Biochemist: How does a helical minibinder hold a surface where greasy side chains are spread over strands and loops, with charged groups among them? It has to cover the hydrocarbon without stranding polar atoms away from water. The target is a biotin/lipoyl-binding protein from a Bacteroidota bacterium.

Its sequence, possibly a single domain, is: MKKYKFTINGNIYNVSIKGMEDNQIDVEINGTPYAVELQQEIKQPKTPKLVRARVPQPTQEQQRIPQQQVAGFAVKAPLPGTIVAFAVKPGDSVERGSLLFTMEAMKMENQISAEQAGTIKTIQVQAGQSVLQDQVVMIME

The starting binder is: SRRRRIRRRLRRLMRLLRLAQKEFMRLFEEGNLEEALIAFITYMALYAFIEDEMRETGEMSEEFMKELEKHRKMMKMFKKALEKRMREAAEQ

Predicted structure:
């Protein structure tokens, strides 16, 4: 089996993967075995099927809209969290590495920087707003 | 075919990687620091295992490379947050 070595907060962890079945990963960390169960979060709408409804199938409502990149690229939230502040406004030009906004995630303030140069086209969320992982925060050109 | 089986295995491994990401987030937010540490180490090990599998099989599609890049950035953020929490716990 392959072994890996990681350093976290100055501590060294020697890790080997012993097995993977279903949603369980068996690892050995510094000689100690762990069975790590990866739980899926399941959202289930309660659908009572007591109704033998005569409701017709939904007709030709097409709700699927192709996502088109029209003259820009999206800057997305890397984690779920809350927007703290924007360092830019529409019309600003930024370089790679320029601070775009800060957000609170994982009990700390995270600085989100531009991955490439461009101009801010729109900002689609507000300071104080909660965002999901991969939610679009702004569009750049 | 052999390529198709490799791709199917890699997609399954990527699904496990996404589950490991979510498991760390859950445990970290609940304040279960010891369990969160184990989950993070598992997440990093699974990432490295997938990277090795892609290198060894030569299956380097843009799909897989983009997903690994997202996880690499996520691991850096997770490590920073976890180390901060570990230092805070040690100061009490």
């Amino acid at each position: 089996m392959k072994k890996y070595k990681f350093t976290i907060n100055g501590n060294i962890y020697n890790v080997s993967i012993k097995g993977m079945e279903d949603n369980q990963i068996d690892v050995e960390i510094n000689g100690t075995p762990y069975a790590v169960e990866l739980q899926q979060e399941i959202k289930q709408p309660k659908t009572p099927k007591l109704v033998r409804a005569r409701v017709p199938q939904p007709t030709q409502e097409q709700q699927r809209i192709p996502q088109q990149q029209v003259a820009g690229f999206a800057v997305k939230a890397p984690l779920p969290g809350t927007i703290v502040a924007f360092a830019v406004k529409p019309g600003d030009s930024v370089e790679r590495g320029s601070l775009l906004f800060t957000m609170e995630a994982m009990k700390m303030e995270n600085q989100i920087s531009a991955e490439q140069a461009g101009t801010i086209k729109t900002i689609q969320v507000q300071a104080g707003q909660s965002v999901l992982q991969d939610q679009v925060v702004m569009i750049m050109e | 075919s052999r390529r198709r089986r490799i791709r199917r295995r890699l997609r399954r491994l990527m699904r496990l990687l996404r589950l490991a990401q979510k498991e760390f987030m859950r445990l970290f937010e609940e304040g279960n620091l010891e369990e969160a540490l184990i989950a993070f180490i598992t997440y990093m090990a699974l990432y490295a295992f997938i990277e090795d599998e892609m290198r060894e099989t030569g299956e380097m599609s843009e799909e897989f490379m983009k997903e690994l890049e997202k996880h690499r950035k996520m691991m850096k953020m997770f490590k920073k947050a976890l180390e901060k929490r570990m230092r805070e716990a040690a100061e009490q």

Structural biologist: The structures and outcomes here all come from computational prediction, with no binding measured. Binder helix 1 reaches target M20, L38 and M106. Helix 2 lies across strands bearing target Y4, F6, I8 and Y13, while helix 3 meets target N9, L79 and M108.

Biochemist: Each step is compared with the working design, initially that starting binder. What do the binder mutations A48→L and R87→I do?

Structural biologist: A48 rests against target Y4, and R87 grazes target N9. Predicted affinity is essentially unchanged, so neither is kept. L48 reaches target F6 as well as Y4, while I87 stays marginal. There appears to be room for leucine, without a clear reward for filling it.

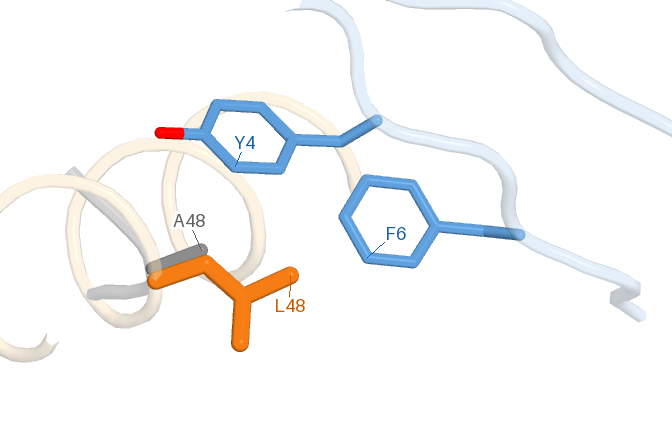
Binder mutation A48→L beside target Y4 and F6, with the old side chain gray, the new one orange and target residues blue. These views use one predicted model apiece and draw its polar contacts as dashes; only those that persist from model to model count as bonds in the text.

Biochemist: What about I41→M with K79→Q?

Structural biologist: I41, on helix 2, sits among target I8, Y13, V15 and I29, and K79 hydrogen-bonds to the backbone of target T7. The variant is expected to bind about as well, and the working design stays. Both replacements keep the same partners, suggesting that methionine supplies comparable hydrophobic surface and glutamine a comparable hydrogen bond.

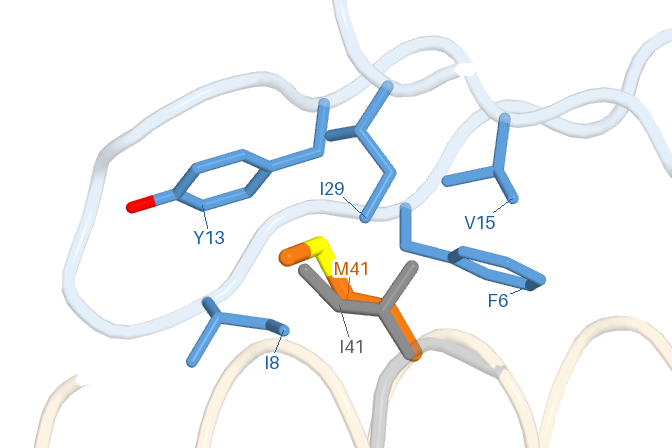
Binder I41→M among target F6, I8, Y13, V15 and I29.

Biochemist: And A20→Y with R26→T, both on helix 1?

Structural biologist: A20 lies against target L38, while R26 only brushes target Q39. Predicted affinity decreases sharply, and the pair is dropped. The variant cannot be placed reliably, so its contacts are unknown. A tyrosine ring may not fit where a methyl group meets the target, though the loss of arginine could also matter.

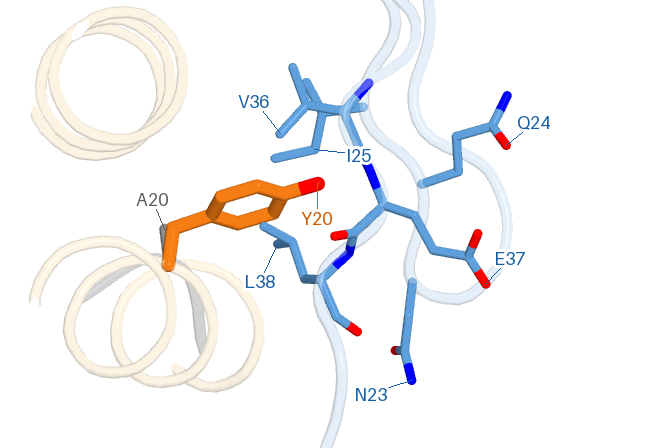
Binder A20→Y, with the variant laid onto the earlier design's pose, near target N23, I25, V36 and L38.

Biochemist: How do E23→H and M74→T fare?

Structural biologist: E23, on helix 1, contacts target L38, and M74, on helix 3, contacts target L79. This variant is expected to be a stronger binder and becomes the working design. H23 and T74 keep those partners, and binder K73 now nestles against its salt-bridge partner, target E115. Removing a charge beside leucine may lower the cost of shedding water, but neither mutation is tested alone.

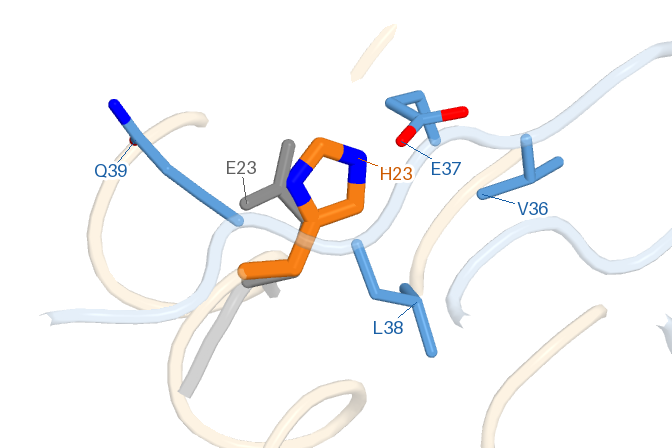
Binder E23→H beside target V36, E37, L38 and Q39.

Biochemist: From there, what happens with E56→R and L82→I?

Structural biologist: E56 forms a salt bridge with target K2, and L82 has slight contact with target I8. Predicted affinity holds roughly level, so both are left behind. R56 finds no lasting partner, and I82 remains peripheral. The bridge may be dispensable because binder D52 also pairs with that lysine.

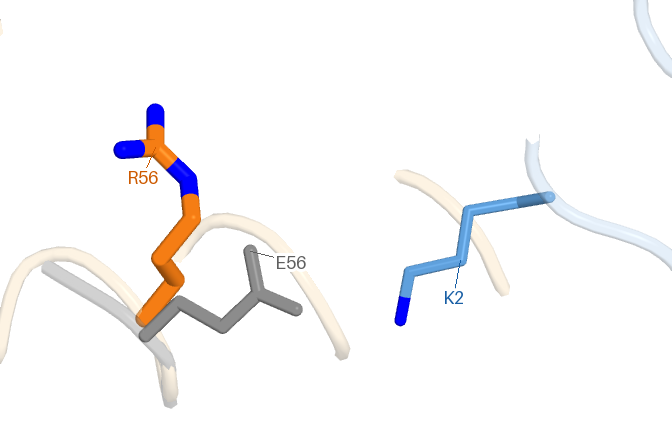
Binder E56→R near target K2.

Biochemist: What comes of H23→F and F40→Y?

Structural biologist: H23 touches target L38, and F40, on helix 2, touches target I8. Expected binding is much the same, and neither is adopted. F23 adds target V36 and Y40 retains I8, but binder M25 loses target L79. Gains and losses may offset each other.

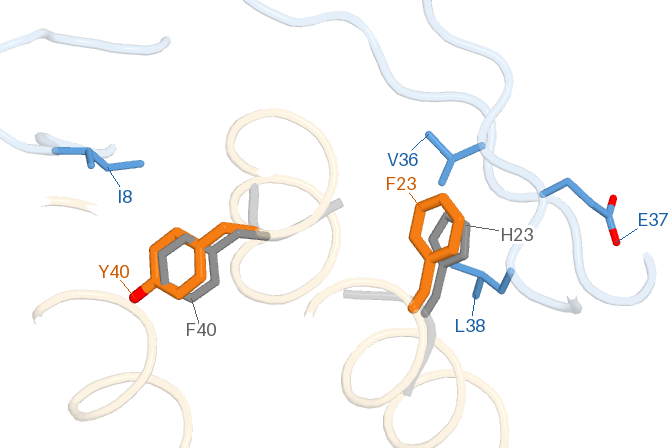
Binder H23→F and F40→Y with target I8, V36, E37 and L38.

Biochemist: Suppose the mutations are H23→M and F49→V?

Structural biologist: H23 again starts against target L38, while F49, on helix 2, covers target I17 and M20. The result is expected to be a far weaker binder and is discarded. The binder adopts a different pose, with V49 against target Y34 and M23 lacking a stable partner. Altering two contact patches together may undermine the original arrangement, though their shares cannot be separated.

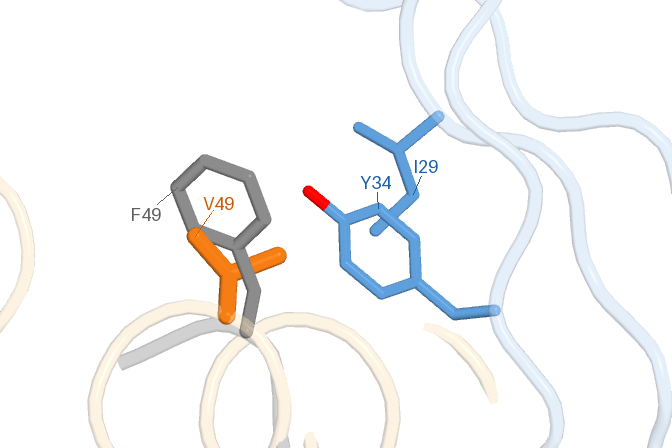
Binder F49→V, with the old binder laid onto the new pose, near target I29 and Y34.

Biochemist: And F49→S together with K79→F?

Structural biologist: F49 covers target I17 and M20, and K79 bonds to the backbone of target T7. Predicted affinity hardly moves, leaving the working design as it is. S49 contacts target Y4, with a backbone hydrogen bond, and F79 meets target I8. These contacts may compensate for those lost, so a ring at binder position 49 is not an absolute requirement.

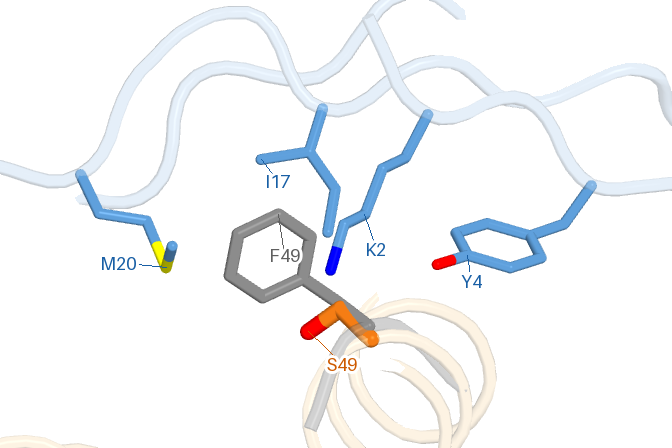
Binder F49→S with target K2, Y4, I17 and M20.

Biochemist: What follows from replacing two acids, E56→K and E83→I?

Structural biologist: E56 pairs with target K2. E83, on helix 3, lies against target I8 and N9 and hydrogen-bonds to the latter's backbone. There is no clear change in predicted affinity, and both glutamates stay. K56 has no persistent contact, and I83 keeps only its packing against N9. Perhaps these polar bonds earn little because water competes for them.

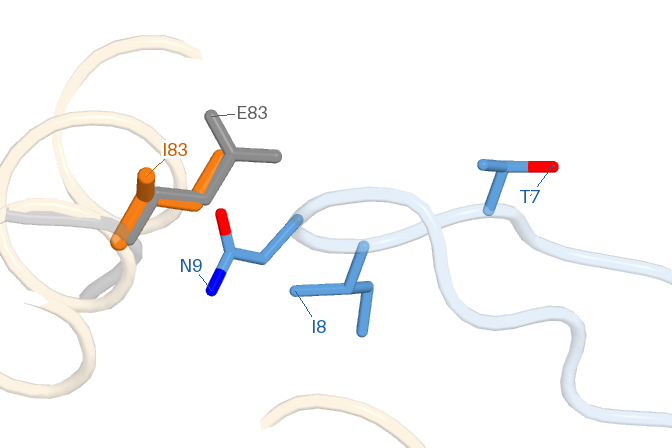
Binder E83→I beside target T7, I8 and N9.

Biochemist: How about F49→Y with K73→R?

Structural biologist: F49 sits over target I17 and M20, while K73, on helix 3, forms a salt bridge with target E115. Predicted affinity increases, and both enter the working design. Y49 keeps its hydrophobic partners and also reaches target K2. R73 preserves the bridge and adds a hydrogen bond to the backbone of target S113. Each extends an existing interaction, so either or both could explain the gain.

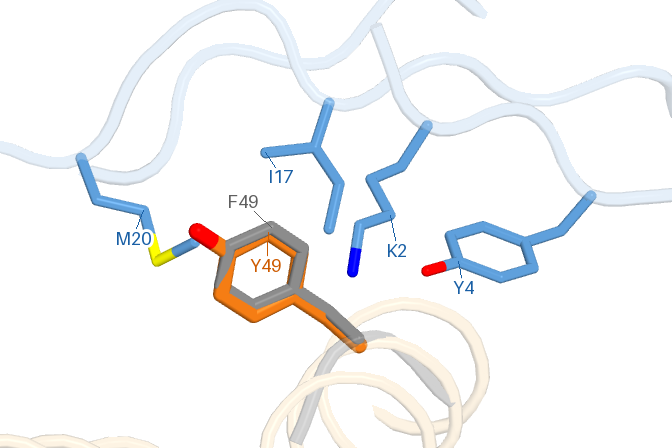
Binder F49→Y with target K2, Y4, I17 and M20.

Biochemist: What does the step with F40→L and A48→N give?

Structural biologist: On helix 2, F40 meets target I8 and A48 meets target Y4. This is expected to be a weaker binder, so it is set aside. Both partners remain, but binder M44 loses target I8, binder I38 loses target I29, and binder R73 comes near the like-charged target R96. Leucine may support the packing less well, or asparagine may be costly to bury beside an aromatic ring.

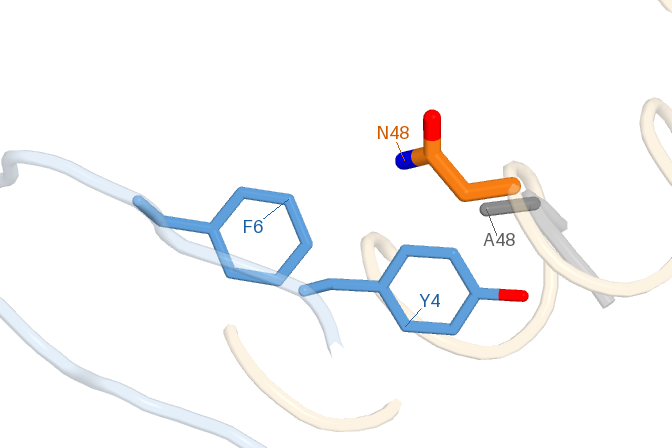
Binder A48→N beside target Y4 and F6.

Biochemist: And L16→F with R87→E?

Structural biologist: L16, on helix 1, skims target M20, D22, N23 and L38, and R87 grazes target N9. Predicted affinity stays about where it is, and neither carries forward. F16 makes fuller contact with target M20, N23 and I25, while E87 remains marginal. The contacts do not explain why that extra packing brings no benefit.

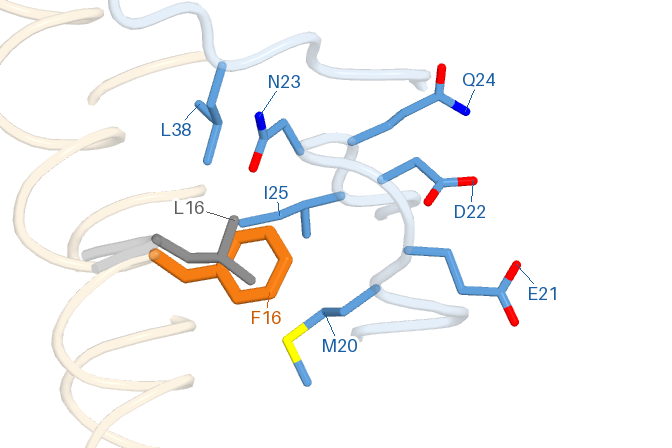
Binder L16→F near target M20, D22, N23, I25 and L38.

Biochemist: What about M86→Y and R87→M, toward the end of helix 3?

Structural biologist: M86 leans on target N9, which R87 scarcely reaches. The variant is expected to bind similarly and is not retained. Y86 keeps that contact, and M87 has no regular partner. A small polar loop residue probably offers a ring little additional surface to cover.

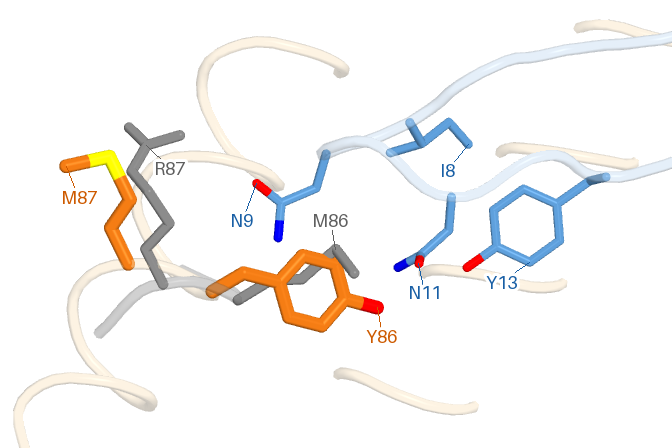
Binder M86→Y and R87→M near target I8, N9, N11 and Y13.

Biochemist: How does L37→V with M86→F compare?

Structural biologist: L37, on helix 2, spans target I8 and Y13, and M86 contacts target N9. Predicted affinity is again about equal, so the working design stands. V37 reaches only Y13, while F86 stays against N9. Shortening the leucine may be tolerated because other helix 2 residues also cover target I8.

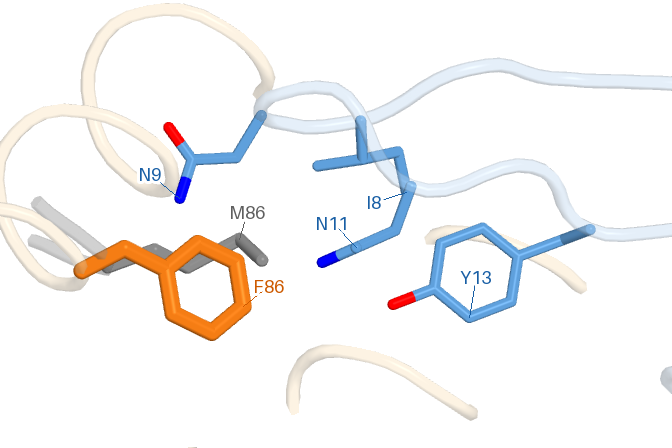
Binder M86→F near target I8, N9, N11 and Y13.

Biochemist: What is the effect of L19→N and K84→R?

Structural biologist: L19, on helix 1, touches target L38 and Q40, while K84 brushes target K107 and M108. Expected binding strength shows little change, and neither is kept. N19 retains L38, loses Q40 and hydrogen-bonds to target N23, while R84 stays at the fringe. The new polar bond plausibly balances the lost packing.

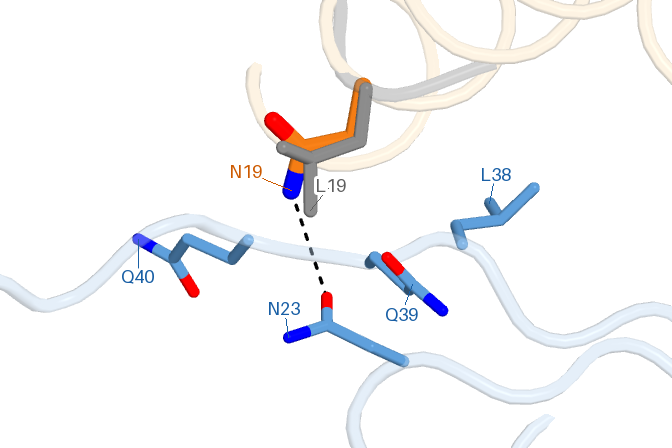
Binder L19→N with target N23, L38, Q39 and Q40.

Biochemist: And M77→I with R85→E, both on helix 3?

Structural biologist: M77 contacts target P78, L79 and N110, whereas R85 has no consistent partner. Predicted affinity increases, making this the working design. I77 keeps P78 and L79 but gives up N110, and E85 just reaches target K107, which binder F28 now also contacts. The less flexible isoleucine may suit this loop, or the charge reversal may favor approach to the lysine, although no salt bridge appears there.

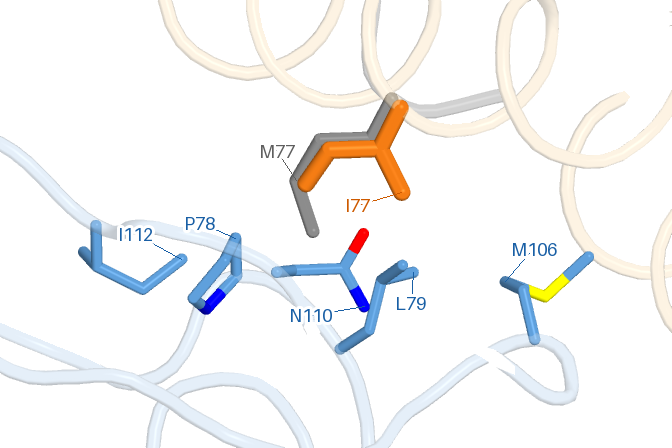
Binder M77→I among target P78, L79, M106, N110 and I112.

Biochemist: What happens with D52→E and E56→Q?

Structural biologist: Both original acids form salt bridges with target K2, and D52 also lies against that lysine and hydrogen-bonds to target Y4. The variant is expected to be a comparable binder and is not adopted. E52 keeps only the bridge, and Q56 hardly reaches K2. One bridge may suffice, perhaps helped by a new hydrogen bond from binder R12 to the backbone of target D22.

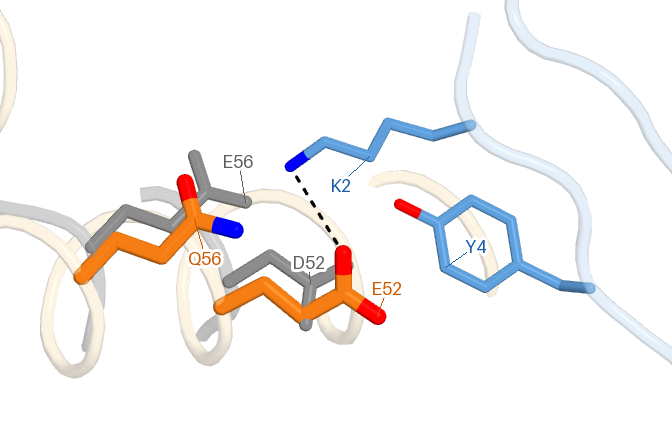
Binder D52→E and E56→Q beside target K2 and Y4.

Biochemist: What about A48→L paired with E83→Q?

Structural biologist: A48 touches target Y4, and E83 contacts target I8 and N9, bonding to the N9 backbone. Predicted affinity is practically the same, so neither is taken up. L48 adds target F6, and Q83 keeps contact and a backbone hydrogen bond with N9. However, binder L37, M44 and Q83 lose target I8, which may cancel the added packing.

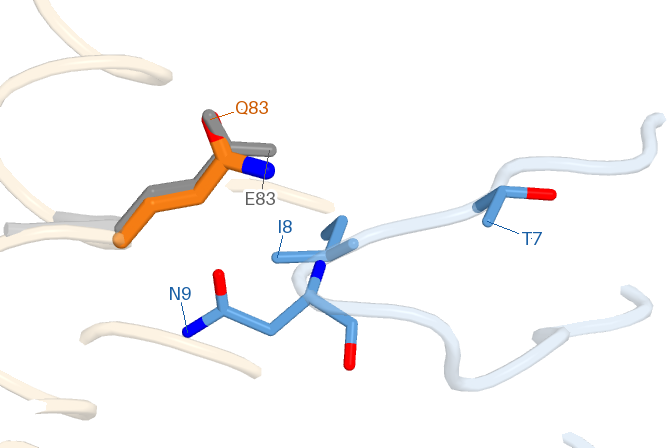
Binder E83→Q beside target T7, I8 and N9.

Biochemist: Which design comes out best overall?

Structural biologist: The one carrying E23→H, M74→T, F49→Y, K73→R, M77→I and R85→E. It is expected to be a far stronger binder than the start, and its interface is modelled with confidence.

Its sequence is: SRRRRIRRRLRRLMRLLRLAQKHFMRLFEEGNLEEALIAFITYMALYAYIEDEMRETGEMSEEFMKELEKHRRTMKIFKKALEKEMREAAEQ

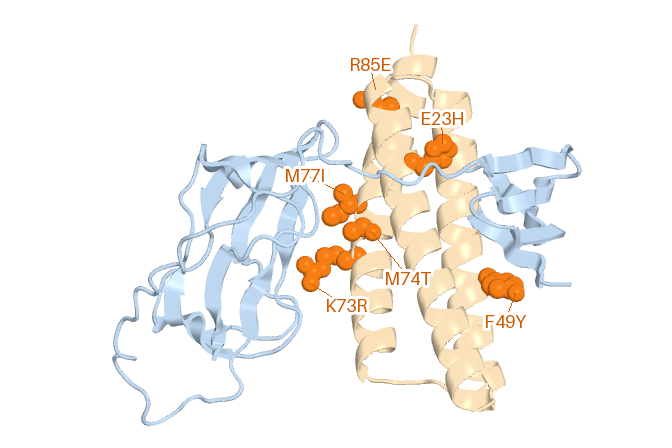
The whole final complex, with the target pale blue, the binder pale orange and side chains that differ from the start shown as orange spheres.

Biochemist: So what does this target want from a binder?

Structural biologist: The predictions favor a hydrophobic face on helix 2, where binder L37, F40, I41, M44 and A45 cover the strands around target F6, I8, Y13 and I17. A second patch uses binder M25, F28, I77 and F78 against the region of target P78, L79 and M106. Around these, they favor complementary charges, with an acid at binder position 52 facing target K2 and arginine at 73 facing target E115.

The predicted gains come in pairs of binder residues: histidine at 23 with threonine at 74, each against a target leucine; tyrosine at 49 with arginine at 73, each extending its contacts; and isoleucine at 77 with glutamate at 85, the latter near target K107. No single mutation can take the credit.

Extra hydrophobic contact from binder positions 16, 23 or 48 brings no clear predicted gain in the pairs tried, and positions 56, 83, 86 and 87 tolerate varied chemistry. The combinations to avoid are tyrosine at 20 with threonine at 26, methionine at 23 with valine at 49, and leucine at 40 with asparagine at 48. Read cautiously, the predictions favor keeping binder position 20 small, 40 aromatic and 48 nonpolar, with tyrosine at 49 covering target I17 and M20.